Student: Which surface of the target does this binder cover? The target is a plasmid stabilisation protein from Hyphomicrobiales, and the design is a 65-residue minibinder.

Target sequence: MNYNVIFAPKASDDLENLLVYLIDEAGPETARNHVGKIVDYCLSFETLPERGAVRDDLRPGLRVVGYRGKASIAFVVEENIVSIPRVFPSRPRRPLRR

Starting binder: MNKFLEIMAKKLLKDHPEIKEWYEKLIKEYGLDTKEGQKIVLEHLKEKSKELNKEMKRRIFDGLQ

Folding the sequences together gives this model.
Amino acid sequence: MNYNVIFAPKASDDLENLLVYLIDEAGPETARNHVGKIVDYCLSFETLPERGAVRDDLRPGLRVVGYRGKASIAFVVEENIVSIPRVFPSRPRRPLRR
Amino acid sequence: MNKFLEIMAKKLLKDHPEIKEWYEKLIKEYGLDTKEGQKIVLEHLKEKSKELNKEMKRRIFDGLQ
Repeated sequence: MNYNVIFAPKASDDLENLLVYLIDEAGPETARNHVGKIVDYCLSFETLPERGAVRDDLRPGLRVVGYRGKASIAFVVEENIVSIPRVFPSRPRRPLRR
Repeated sequence: MNKFLEIMAKKLLKDHPEIKEWYEKLIKEYGLDTKEGQKIVLEHLKEKSKELNKEMKRRIFDGLQ
């Protein structure tokens, strides 16, 4: 049985914010491609979801995995469910200017 | 009751409260008292989860207007 991937509302917001940021930095075509690949990578957790580093210190069962230096995906595997509470930008995302 | 079903329903309803009426109708139709009903309900939950993921993708990319 494959795992079912569930995005929390905050994770969906994180992805929207990353898309807006990447549009500003790299244009809409590149931004759509990058965020689309991040979403598809998250959905790939349907198989072999036990990736990345275990971060039980932050939250029991939490794992964090990086995707190509562009994003860090926080997730929890429970039964046949992969829950994604957050998606954090990595180095390419700029802090607030000025 | 099937543990997978219980956890999946709880997470989907927490993250997507708008599907509550749909879920209530689903369990009224098939029931959670039997393993056959639980199996059917679980398969519908899996399909709904994938549908919700597709809707999330659409919402994110539609926000580029």

Tutor: It covers a set of strands and the helices beside them. The binder's first helix lies over target strand residues N4, I6 and I81. Its third helix runs from the target's V5 and F7 onto a helical face that includes L15, E16, L19 and V39. The structures and binding effects, however believable, are computed rather than measured.

Student: The first step is H16Y, in a binder loop where the histidine only grazes target F7. What happens?

Tutor: The change is predicted to strengthen binding, so it enters the baseline, the best design so far, on which each new step is made. Y16 forms a hydrogen bond to the backbone of target F7. The longer side chain probably reaches a backbone group that histidine cannot.

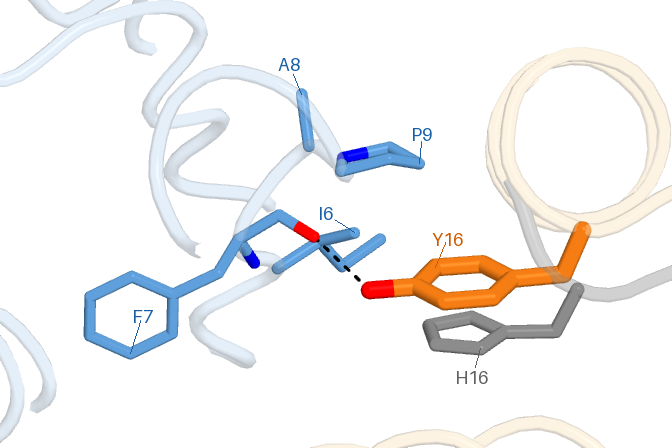
H16Y is shown near target I6, F7, A8 and P9, with the old side chain gray, the new one orange and target residues blue. In every panel, a dashed line is a polar contact in that particular model; the text goes by what most predictions agree on, which may be fewer bonds.

Student: Binder L64, in the loop after the third helix, rests against target L19, I23 and R32. What does L64Q do?

Tutor: Predicted binding is about the same, and leucine stays. Glutamine still lies against target L19 and I23, though not R32, which suggests that this edge of the interface tolerates a polar group.

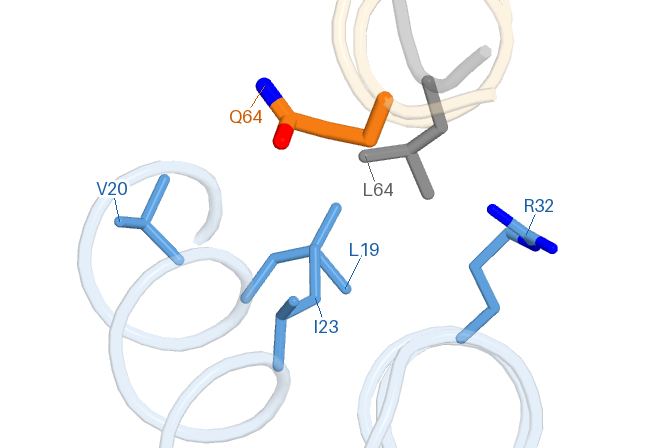
L64Q is shown with target L19, V20, I23 and R32.

Student: And I60K? That isoleucine, on the third helix, sits against target L15 and E16.

Tutor: It is computed to be strongly unfavorable, so I60 remains. Lysine makes a hydrogen bond to target S12 and a salt bridge with E16, but loses L15. The new polar contacts apparently cannot repay the loss of hydrophobic packing and the cost of partly burying a charge.

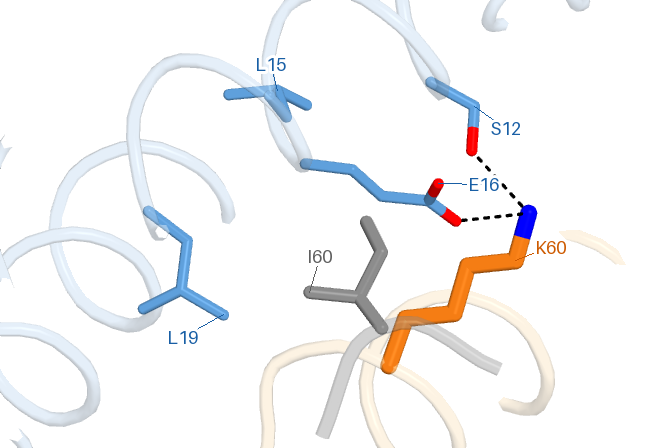
I60K is shown with target S12, L15, E16 and L19.

Student: On the first helix, binder D15 touches target A8 and P9. How does D15Y fare?

Tutor: This step is computed to be favorable, and Y15 joins Y16 in the baseline. Tyrosine keeps target A8 and P9 and adds I6, F7 and S83, while binder K11 shifts its packing from target I81 to S83. The ring likely helps by covering a largely nonpolar patch that a short, charged aspartate suits poorly.

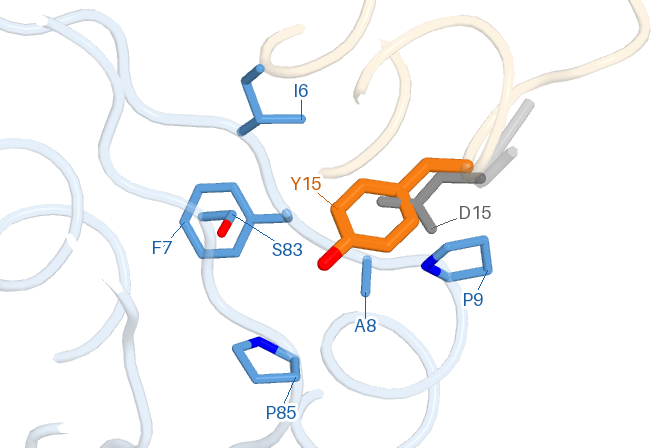
D15Y is shown with target I6, F7, A8, P9, S83 and P85.

Student: What about I7T, where the first helix meets target E79 and I81?

Tutor: The computed effect is neutral, and the baseline keeps I7. Threonine touches both of those residues and target E78, while binder K3 loses target E79 and binder L64 loses target I23. A smaller branched side chain seems adequate here.

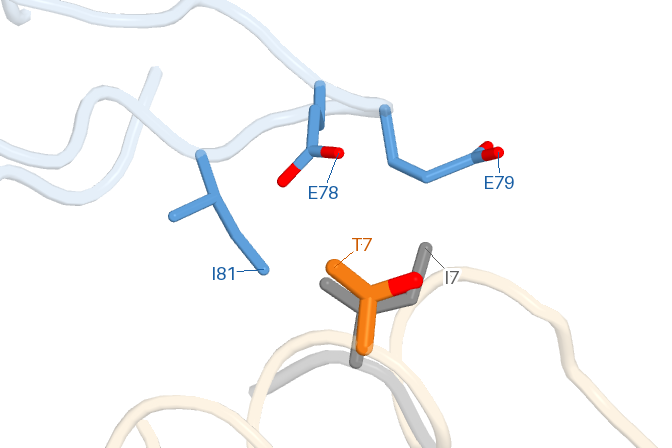
I7T is shown beside target E78, E79 and I81.

Student: Binder M56, on the third helix, lies against target F7 and S12. Does M56L matter?

Tutor: Predicted binding hardly moves, so methionine stays. Leucine touches the same residues, presumably because it offers similar nonpolar bulk.

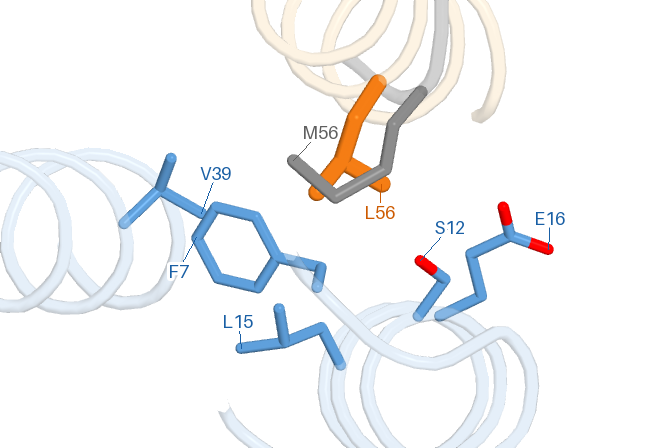
M56L is shown among target F7, S12, L15, E16 and V39.

Student: Binder G63 sits in a loop with no lasting target contact. What comes of G63N?

Tutor: It makes no appreciable difference to modelled binding and is not kept. Asparagine finds no stable partner either, which probably explains the result.

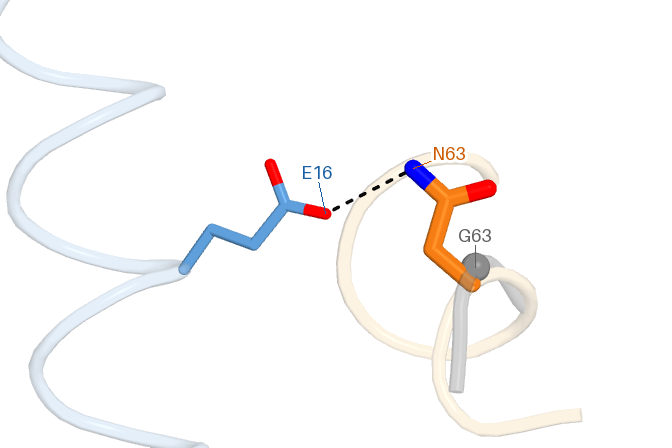
G63N is shown with target E16.

Student: S49V replaces a third-helix serine that hydrogen-bonds to the backbone of target V5. What follows?

Tutor: The step is computed to be neutral, leaving S49 in place. Valine's side chain cannot make that bond, but it rests against target I6, so one contact may offset the other.

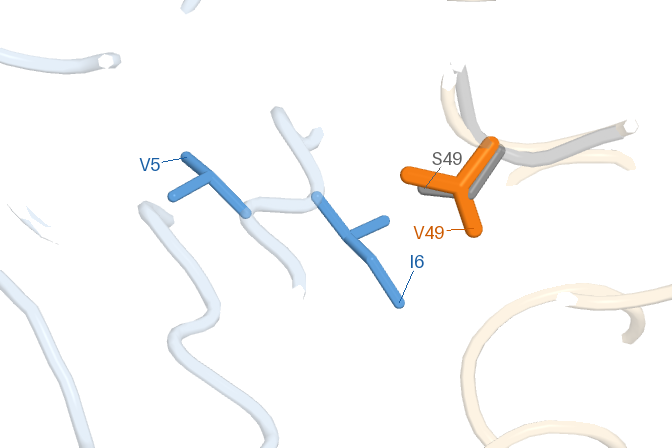
S49V is shown next to target V5 and I6.

Student: Early in the first helix, binder K3 leans on target E79. What does K3R bring?

Tutor: Binding is predicted to stay level, and lysine is retained. Arginine keeps the contact and adds a salt bridge with target E79. Such pairs often contribute little when water competes for both charges, which may be the case here.

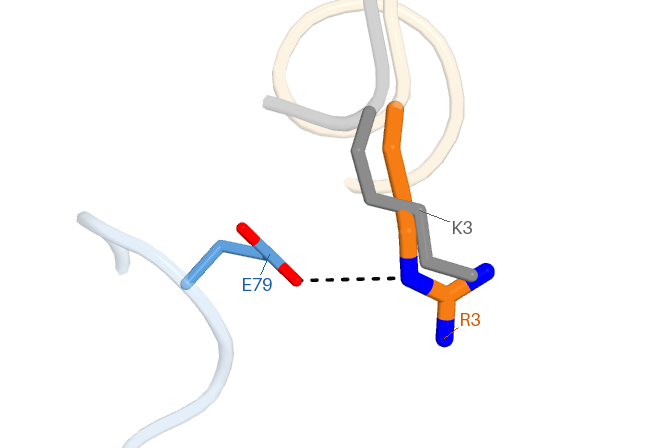
K3R is shown beside target E79.

Student: Further along that helix, binder M8 contacts target N4 and I81. How about M8Y?

Tutor: That is predicted to weaken binding, so M8 stays. Tyrosine keeps both contacts and adds target I6, while binder K11 trades its packing against target S83 for E78 and I81. The contacts alone do not explain the loss, though a rigid ring may fit less comfortably than flexible methionine.

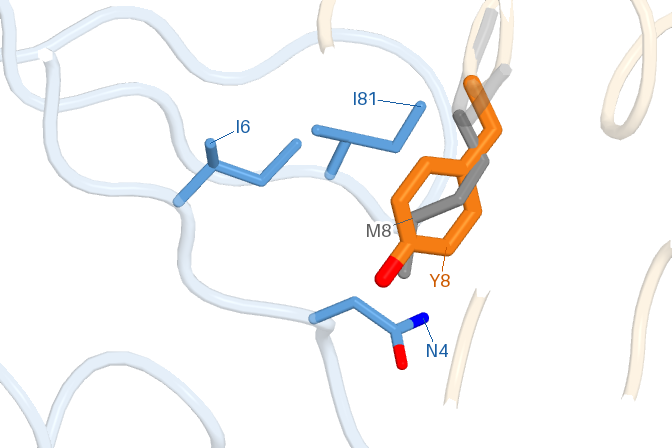
M8Y is shown with target N4, I6 and I81.

Student: Back at binder L64, which touches target L19 and I23 in this baseline, what does L64F do?

Tutor: It leaves predicted binding essentially unchanged and is not adopted. Phenylalanine covers those residues and target V20 too. With leucine, glutamine and phenylalanine faring alike, this position seems undemanding.

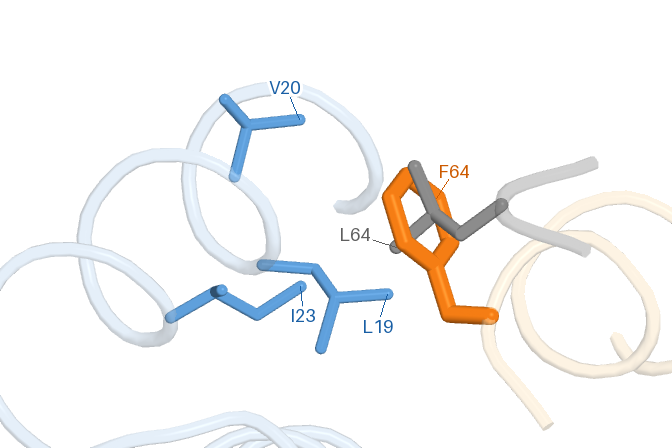
L64F is shown against target L19, V20 and I23.

Student: Binder Y15 spans target I6, F7, A8, P9 and S83. What happens with Y15T?

Tutor: The change is predicted to weaken binding greatly, and tyrosine remains. Threonine hydrogen-bonds to the backbone of target F7 but packs only against P9. Binder Y16 also loses its bond to that backbone, binder N53 loses target F7, and binder M56 loses target S12. Removing the ring seems to uncover the patch and unsettle its neighbors.

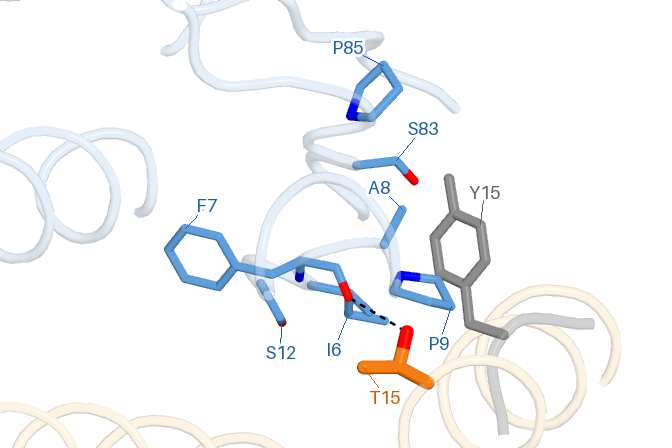
Y15T is shown with target I6, F7, A8, P9, S12 and S83.

Student: And I60L, where the binder's isoleucine meets target L15 and E16?

Tutor: Computed binding is much the same, so the baseline holds. Leucine preserves both contacts. Set beside the lysine result, this suggests that nonpolar character matters more here than the exact branching.

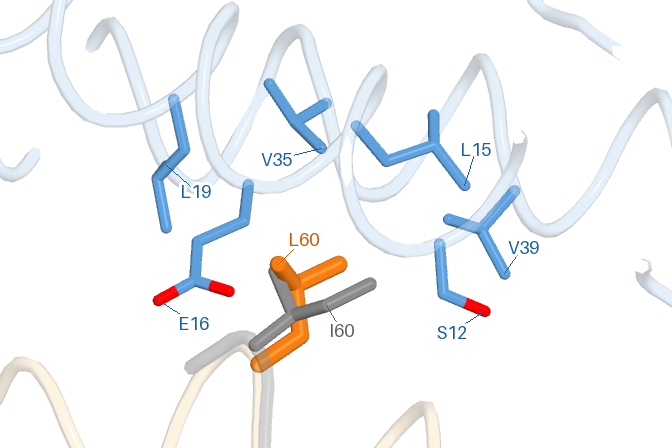
I60L is shown among target S12, L15, E16, L19, V35 and V39.

Student: What does Y15N do, putting an amide where the ring lies over target I6 through P9 and S83?

Tutor: It is computed to be unfavorable, though less so than threonine, and Y15 is kept. Asparagine reaches only target A8 and P9, as the original aspartate does. All three small side chains appear unable to cover the patch.

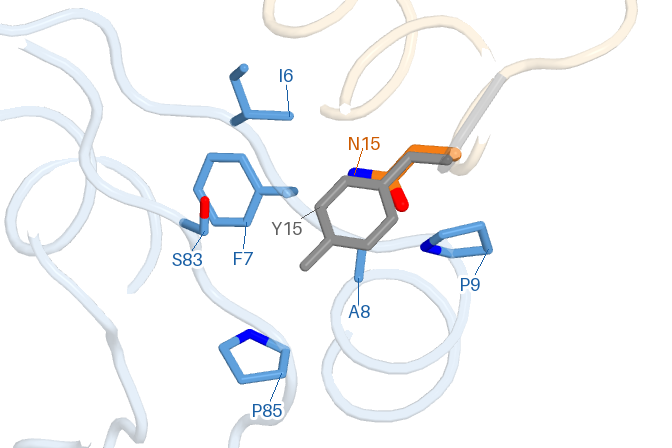
Y15N is shown with target I6, F7, A8, P9, S83 and P85.

Student: M56R changes the binder methionine that lies on target F7 and S12. How does that go?

Tutor: A large weakening of binding is predicted, so M56 stays. Arginine still touches target F7 and hydrogen-bonds to S12, but binder I60 loses target L15 and E16 and meets V35 instead. Since leucine is tolerated, the likely trouble is a long, charged group disturbing the nonpolar packing nearby.

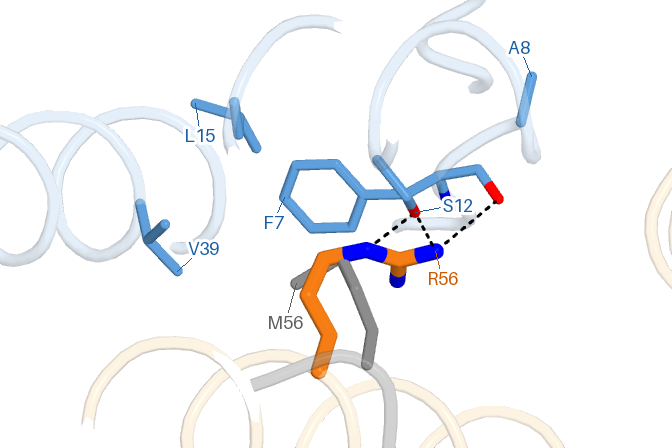
M56R is shown among target F7, A8, S12, L15 and V39.

Student: Binder F4, on the first helix, rests on target N80. What is the effect of F4S?

Tutor: It is predicted to strengthen binding, and S4 enters the baseline. Serine hydrogen-bonds to target N80, while binder M8 gains target I6 and binder F61 gains target V39. A small hydroxyl plausibly suits this polar target loop better than a bulky ring does.

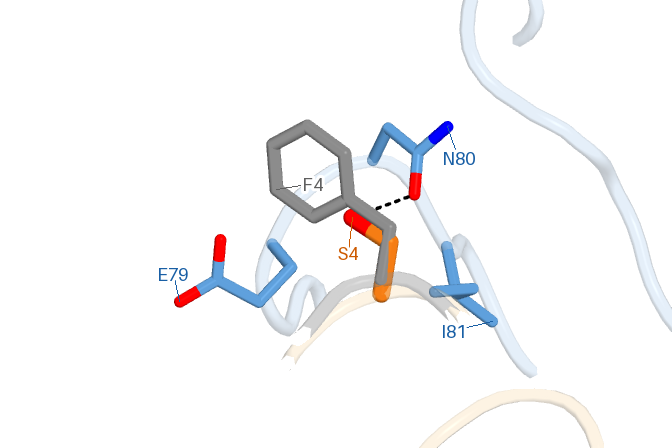
F4S is shown near target E79, N80 and I81.

Student: On the third helix, binder F61 covers target R32, V35, G36 and V39. What about F61K?

Tutor: The change is computed to be roughly neutral, and phenylalanine stays. Lysine merely brushes target R32, while binder I60 picks up target V35 and binder S49 bonds to the backbone of target V5. These may compensate, but the contacts do not clearly explain why losing so much packing costs so little.

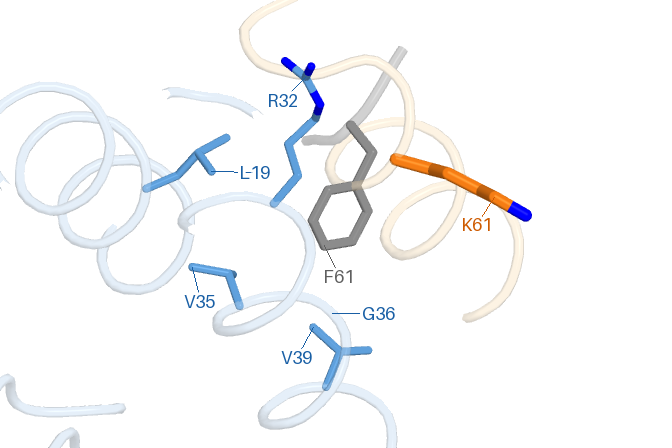
F61K is shown with target L19, R32, V35, G36 and V39.

Student: Which design comes out best overall?

Tutor: The one carrying H16Y, D15Y and F4S. Together they are predicted to strengthen binding greatly over the start, and the interface is modelled with confidence.

Final binder: MNKSLEIMAKKLLKYYPEIKEWYEKLIKEYGLDTKEGQKIVLEHLKEKSKELNKEMKRRIFDGLQ

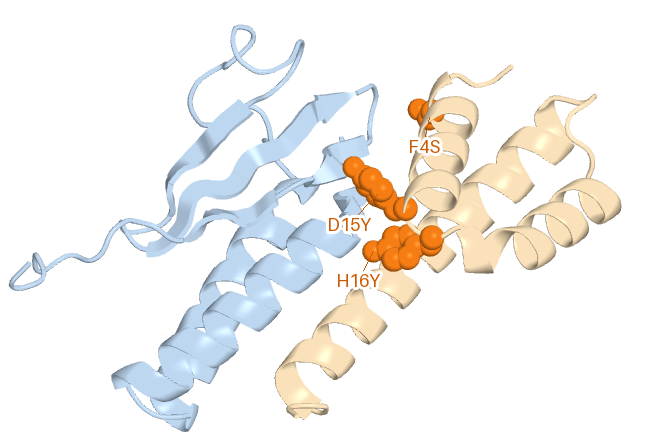
The whole final complex is shown with the target pale blue, the binder pale orange and the side chains that differ from the start as orange spheres.

Student: So what does this target want from a binder?

Tutor: The predictions favor tyrosine at binder position 15, spread over target I6 through P9, and another at 16 that reaches the backbone of target F7. At binder position 4 they prefer a small hydrogen-bonding residue beside target N80. Binder positions 56 and 60 do best with nonpolar side chains against target F7 and L15, and leucine serves at either. The modelled interface also retains the bond from binder N53 to the backbone of target V5, and salt bridges from binder K11, K57 and R59 to target E78, D40 and E16 respectively, although no step tests them.

The predictions disfavor positive charge at binder positions 56 and 60, small polar residues at 15, and tyrosine in place of methionine at 8. Binder positions 3, 7, 49, 61, 63 and 64 accept the changes tried without gain. New hydrogen bonds accompany favorable steps at binder positions 4 and 16, but they do not appear to make up for lost packing around target F7 and L15.